# Fitting a minibinder to a permuted papain-like amidase

Target, a YaeF/YiiX (C92 family) amidase from Thermodesulfobacteriota: MAEKQIARLPYYTARPHIKTGDAILWKGNGLISRLIRLWTPFSHASLVLRFKRHDTLQDRVFLVEALTSGLELRLLSKRLEHYNGRAYWFHIDVDEKAESAIIDYALTMCASGIPYDYGSLIKNIFGRVSADATRFFCSEFVFNTWVEAGILSMPPSGKAPRPGDIPKWVRGILTELEWHPEPE

Starting binder, 69 residues: NSLEGKDFLDVLRNGTPEQRAEVKQEIDGMLDFLKKAIKEEEKKDPNSRAYRMLVNMYEGQKDKAKEFF

The target site spans a helix from L31 to W39, a hydrophobic stretch including L121, I125, F126, F136 and F137, and a rim bearing D117, E140 and A160. The binder meets it with an N-terminal loop and three helices.

None of these binders has been made or tested; all structures and binding effects are predictions. Each variant is compared with the parent sequence, the best design so far.

## Around target L38 and I125

Problem: Is the F8H, E26I variant predicted to be better, worse or tied?

Solution: Far worse, with no reliable binding mode. In the parent, F8 in helix 1 lies against target L31, R34, L35 and L38, and E26 in helix 2 meets target L31 and L35. Smaller, more polar histidine may suit this greasy surface poorly, though either mutation could be responsible.

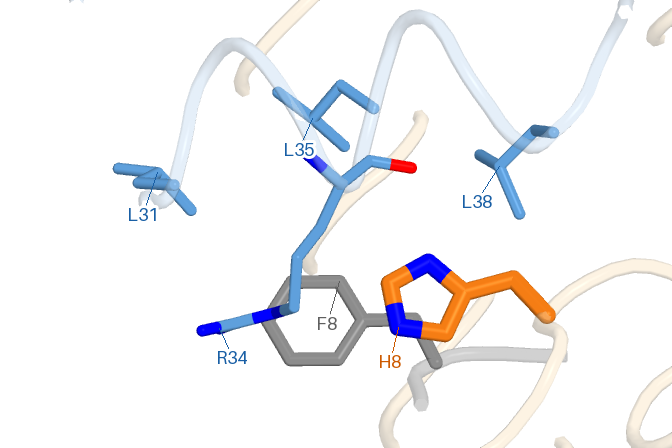
F8H by target L31, R34, L35 and L38, with the old side chain gray, the new one orange and target residues blue. Throughout, dashed lines are the polar contacts of just the one model drawn; only those that persist from model to model count as bonds in the text.

Problem: Do I27A and A37S, in helix 2, make a stronger or weaker candidate?

Solution: Neither; predicted binding is about equal. A27 gives up isoleucine's contact with target L38 and only grazes target L35, while S37 still meets target I125. Binder L54 picks up target L121, perhaps compensating.

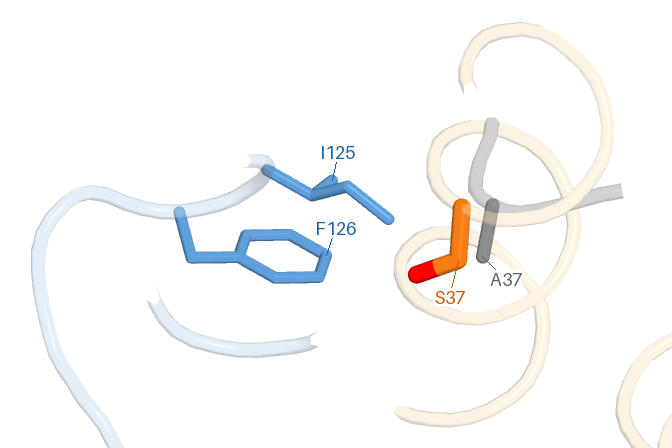
A37S near target I125 and F126.

Problem: How does predicted affinity change with G60I and K64Y, in helix 3?

Solution: It falls sharply, and the complex becomes uncertain. The parent's G60 just brushes target W39, and its K64 rests on target L38. Two bulkier side chains may crowd this spot.

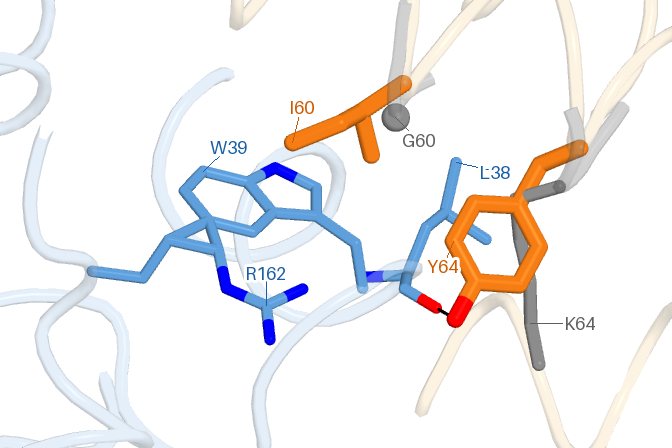
K64Y and G60I near target L38, W39 and R162.

Problem: Where does L9F, F33L land relative to the parent?

Solution: On par, by prediction. F9 covers target L38 as leucine does, and L33 keeps target I125 and F126 while losing F136. Both positions seem to tolerate another hydrophobic shape, so far with no reason to change the parent.

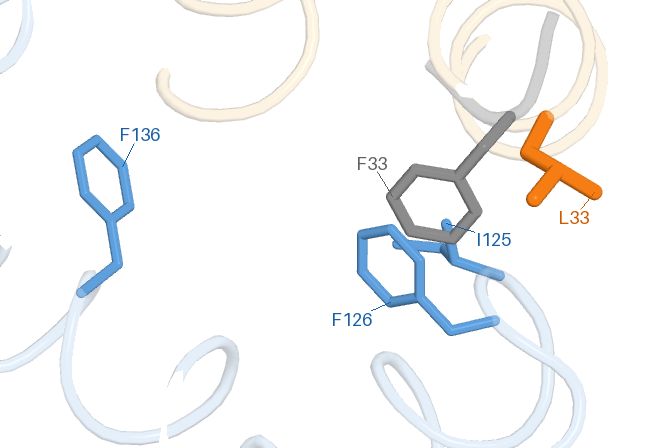
F33L beside target I125, F126 and F136.

## Helix 3 and target W39

Problem: Better, worse or a tie for E40D, K64V?

Solution: Far better in the prediction. Binder position 40 has no lasting target contact either way. V64 retains target L38 and adds W39, plausibly because a compact, uncharged side chain suits that pair. Binder R52 also gains a salt bridge to target E140, and binder N56 a hydrogen bond to target R162. Both mutations enter the parent sequence.

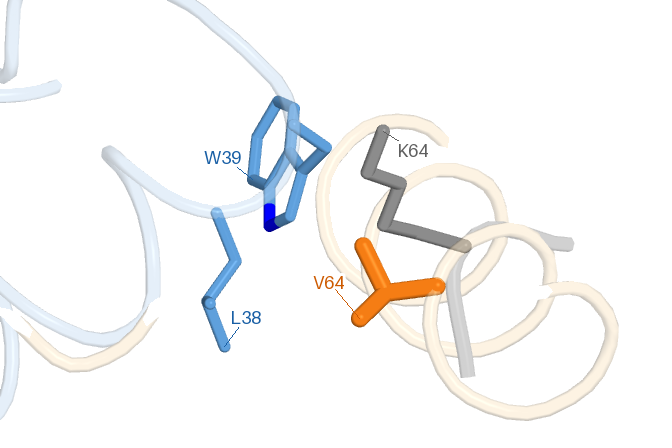
K64V beside target L38 and W39.

Problem: Is G5P, Q61L a stronger or weaker candidate?

Solution: Much weaker, the prediction suggests. P5 presses on target N29 and R34, which glycine hardly reaches, and binder L3 loses its backbone hydrogen bond to target R34. L61 keeps target W39 but cannot make glutamine's hydrogen bond to the target L35 backbone. Rigid proline may distort the loop, though the two effects are not separated.

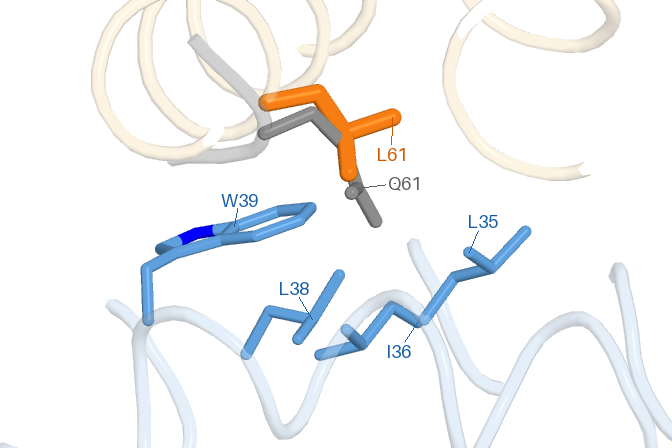
Q61L among target L35, I36, L38 and W39.

Problem: What happens to predicted affinity with M57K and Q61M?

Solution: It drops steeply. K57 keeps target W39 and F136 and hydrogen-bonds to the latter's backbone, but placing a charge among aromatics may be costly. M61 loses target W39 and the hydrogen bond to target L35. Binder R52's salt bridge also goes.

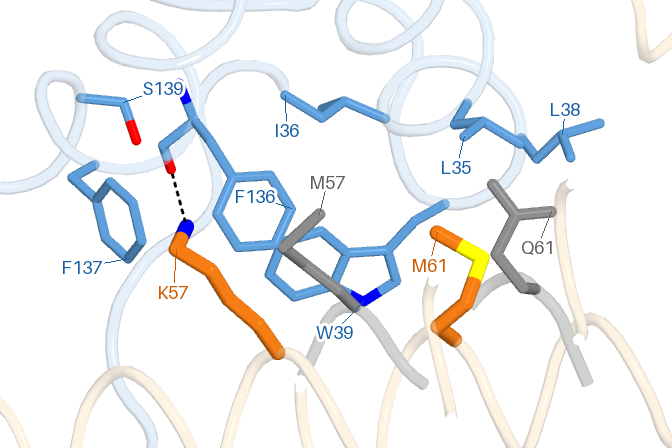
Q61M and M57K near target L35, W39 and F136.

Problem: Does M30F, N56Q land above or below the parent?

Solution: Above it, as modelled. F30 adds target I32 to methionine's contact with target L35, likely filling that hydrophobic surface better. Q56 trades target R162 for W39 and keeps the hydrogen bond to the target A160 backbone. Although binder R49 and R52 lose polar contacts, both mutations carry forward.

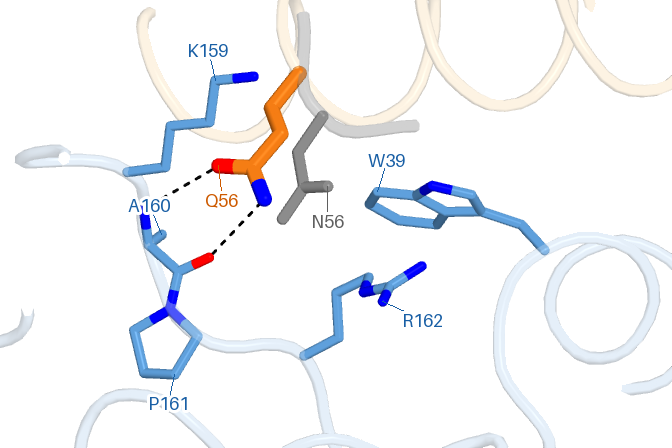
N56Q near target W39, A160 and R162.

Problem: Which tag fits Q56Y, M57L: better, worse or tie?

Solution: Worse, by a large predicted margin, and the binder shifts. Y56 meets target F136, A160 and R162 but lacks glutamine's backbone hydrogen bond. L57 leaves target W39 and F136 and only skims F126. Branched leucine may lack methionine's reach.

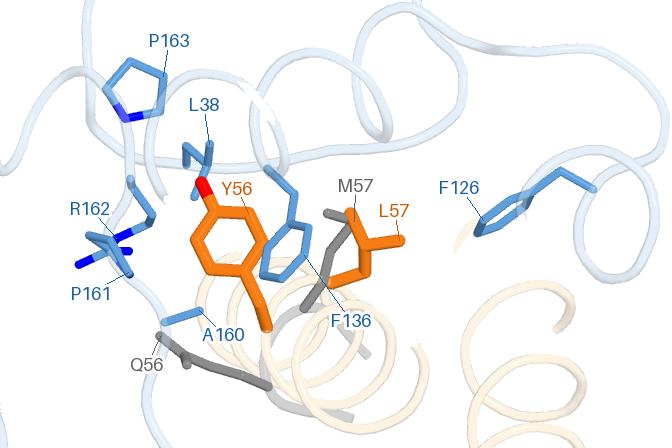
Q56Y and M57L near target F126, F136, A160 and R162.

## The flanks of the interface

Problem: Would E26K, L54Y be a stronger or weaker candidate?

Solution: Far weaker, judging by the computed complex. The binder settles differently: position 26 moves from target L31 to F126, position 54 moves from target L121 to Y118, and binder F30 loses target I32. Either the reversed charge or the larger ring could disturb the fit.

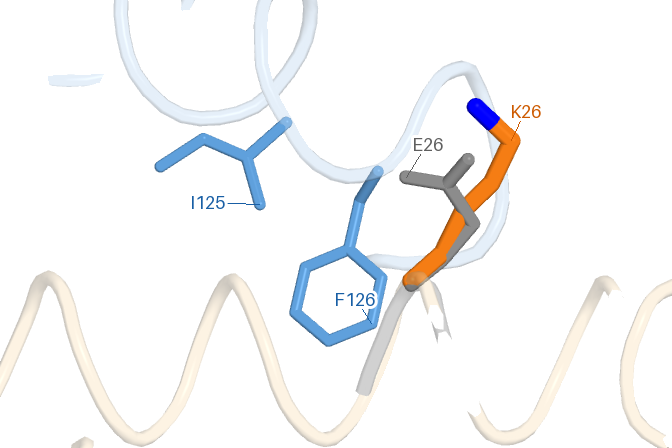
E26K near target I125 and F126, with the old binder overlaid on the new pose.

Problem: How does predicted affinity respond to F8Y and Q56M?

Solution: It falls a long way. Y8 keeps phenylalanine's contacts and adds a hydrogen bond to target R34, but binder K6 loses its backbone bond to that arginine. M56 keeps target W39 and A160 and adds K159, yet cannot donate glutamine's hydrogen bond. The lost bonds may outweigh the additions.

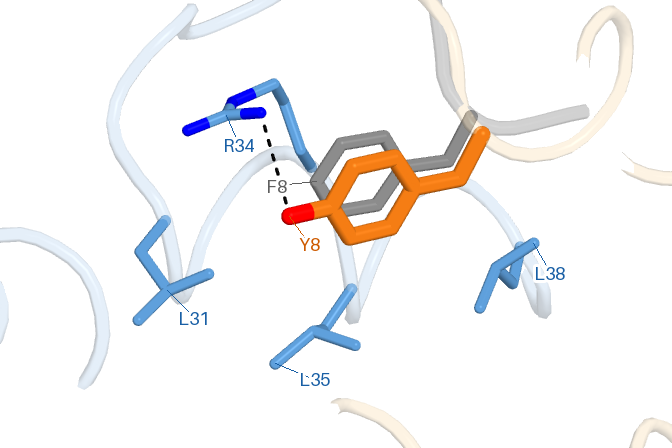
F8Y against target L31, R34, L35 and L38.

Problem: Where does R49Y, A50W, early in helix 3, stand against the parent?

Solution: About level in predicted binding. Y49 keeps target E140, swaps Y116 for A160 and P161, and hydrogen-bonds to the target P161 backbone. W50 trades target Y118 for F136 and F137, while binder M53 loses target F137. The rings seem to rearrange contacts without net gain, and the parent stays.

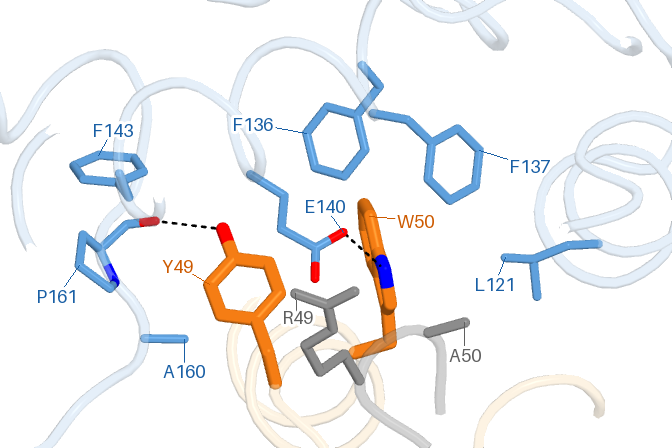
R49Y and A50W near target F136, F137, E140 and P161.

Problem: Does K6E, F30D come out better, worse or tied?

Solution: Much worse, with no dependable complex predicted. In the parent, K6 binds target R34 through its backbone, which glutamate could also do. Aspartate in place of F30 would put a charge against target I32 and L35, making it the likelier culprit.

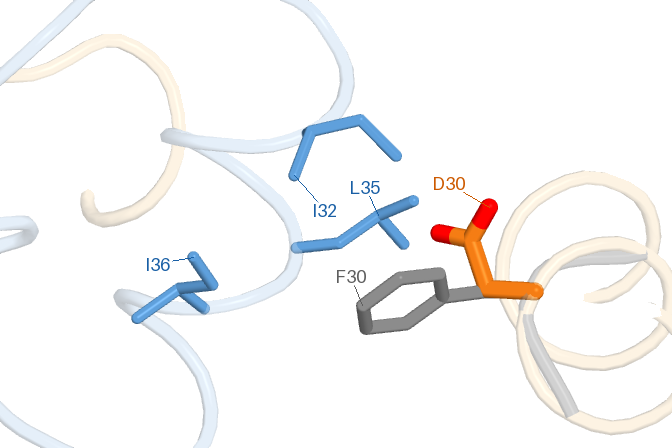
F30D by target I32, L35 and I36, with the variant overlaid on the earlier pose.

## The acidic rim and the hydrophobic face

Problem: Is R49K, Q61L a stronger or weaker candidate?

Solution: Stronger, it seems from the prediction. Where arginine lies against target Y116 and E140, K49 forms salt bridges to target D117 and E140 and rests on Y118. L61 exchanges the backbone hydrogen bond for contact with target W39, and binder F30 and F33 gain target I36 and V129. Both mutations join the parent. Q61L's earlier setback may therefore reflect G5P or the different background.

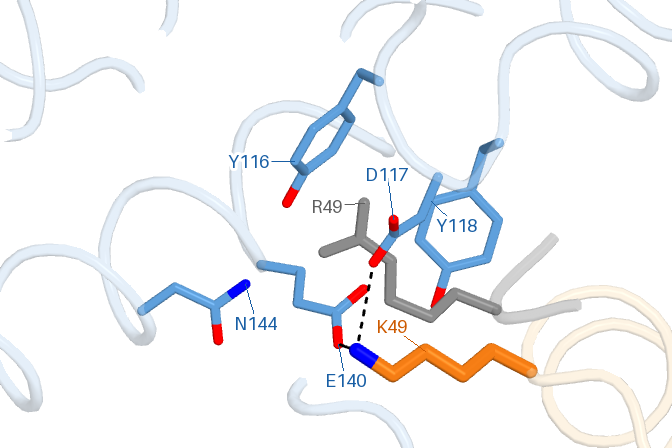
R49K near target D117, Y118 and E140.

Problem: What do E26I and A37V do to predicted affinity?

Solution: It falls. I26 keeps target L35 but loses L31, while V37 adds target L121 to alanine's I125. Binder F30, F33 and L34 each lose a contact, suggesting that these branched side chains unsettle helix 2.

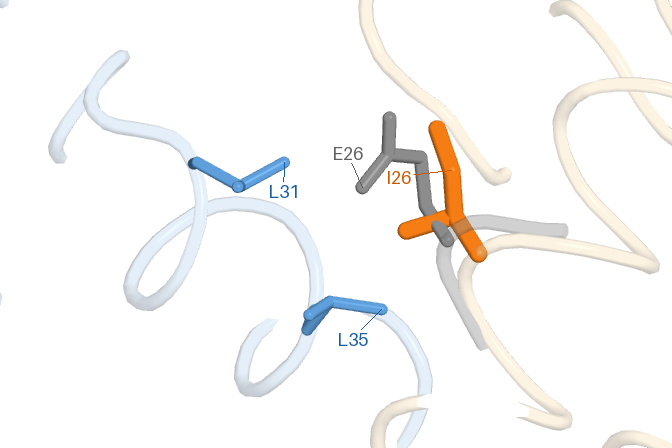
E26I beside target L31 and L35.

Problem: Where does F8L, K49R land relative to the parent?

Solution: Below it in predicted binding. L8 no longer reaches target L31. R49 keeps the salt bridge to target E140 but loses D117 and Y118, and binder F30 and F33 lose their recently gained contacts. Both the smaller hydrophobe and the broader cation may fit less well.

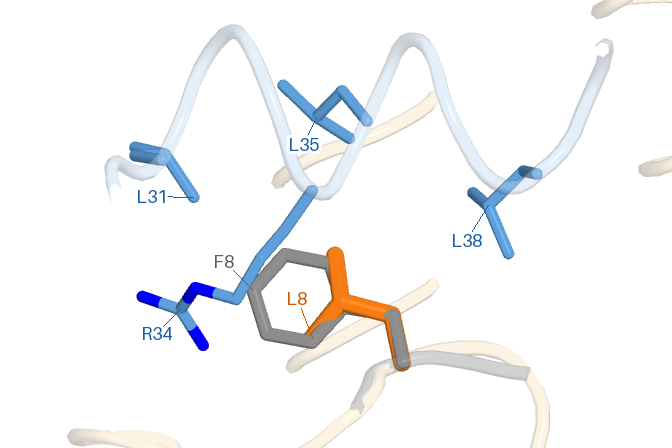
F8L near target L31, R34, L35 and L38.

Problem: Better, worse or a tie for F33W, L54R?

Solution: Far worse, as computed, with the binder displaced. The parent's F33 covers target I125, F126 and V129, and its L54 covers target L121 and F126; neither replacement holds a target contact. Extra bulk and charge probably both suit this patch poorly.

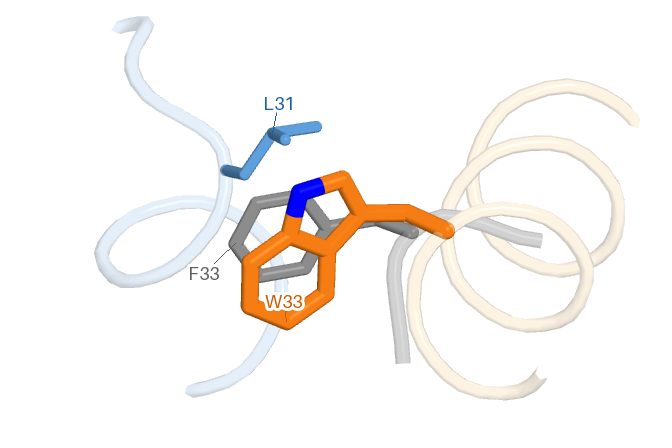
F33W and target L31, with the old binder overlaid on the new pose.

## What this target wants

The best design carries M30F, E40D, R49K, N56Q, Q61L and K64V. Its modelled interface is confident, and its predicted binding is far better than the starting binder's.

Final sequence: NSLEGKDFLDVLRNGTPEQRAEVKQEIDGFLDFLKKAIKDEEKKDPNSKAYRMLVQMYEGLKDVAKEFF

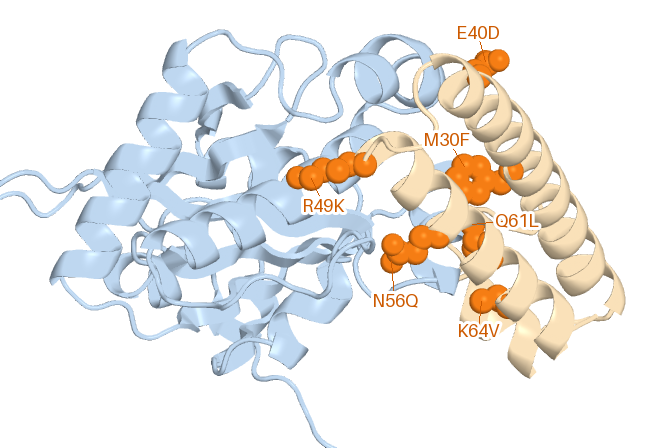
The final complex, with the target pale blue, the binder pale orange and the changed side chains as orange spheres.

Because mutations come in pairs, preferences at single positions are inferences. The predictions favor hydrophobic coverage: binder F8 and F30 along the target's L31–L38 stretch, phenylalanine or leucine at binder 33 against target I125 and F126, and binder L54 on target L121. Around target W39, they favor flexible M57 and aliphatic L61 and V64 on the binder.

At the edges, they favor binder K49 between target D117 and E140, a hydrogen-bond donor at binder 56 for the target A160 backbone, and a binder loop that keeps its backbone bonds to target R34.

They disfavor variants that put charge at binder 30, 54 or 57, replace F8 or E26, introduce proline at 5, or add bulk at 60 and 64 together.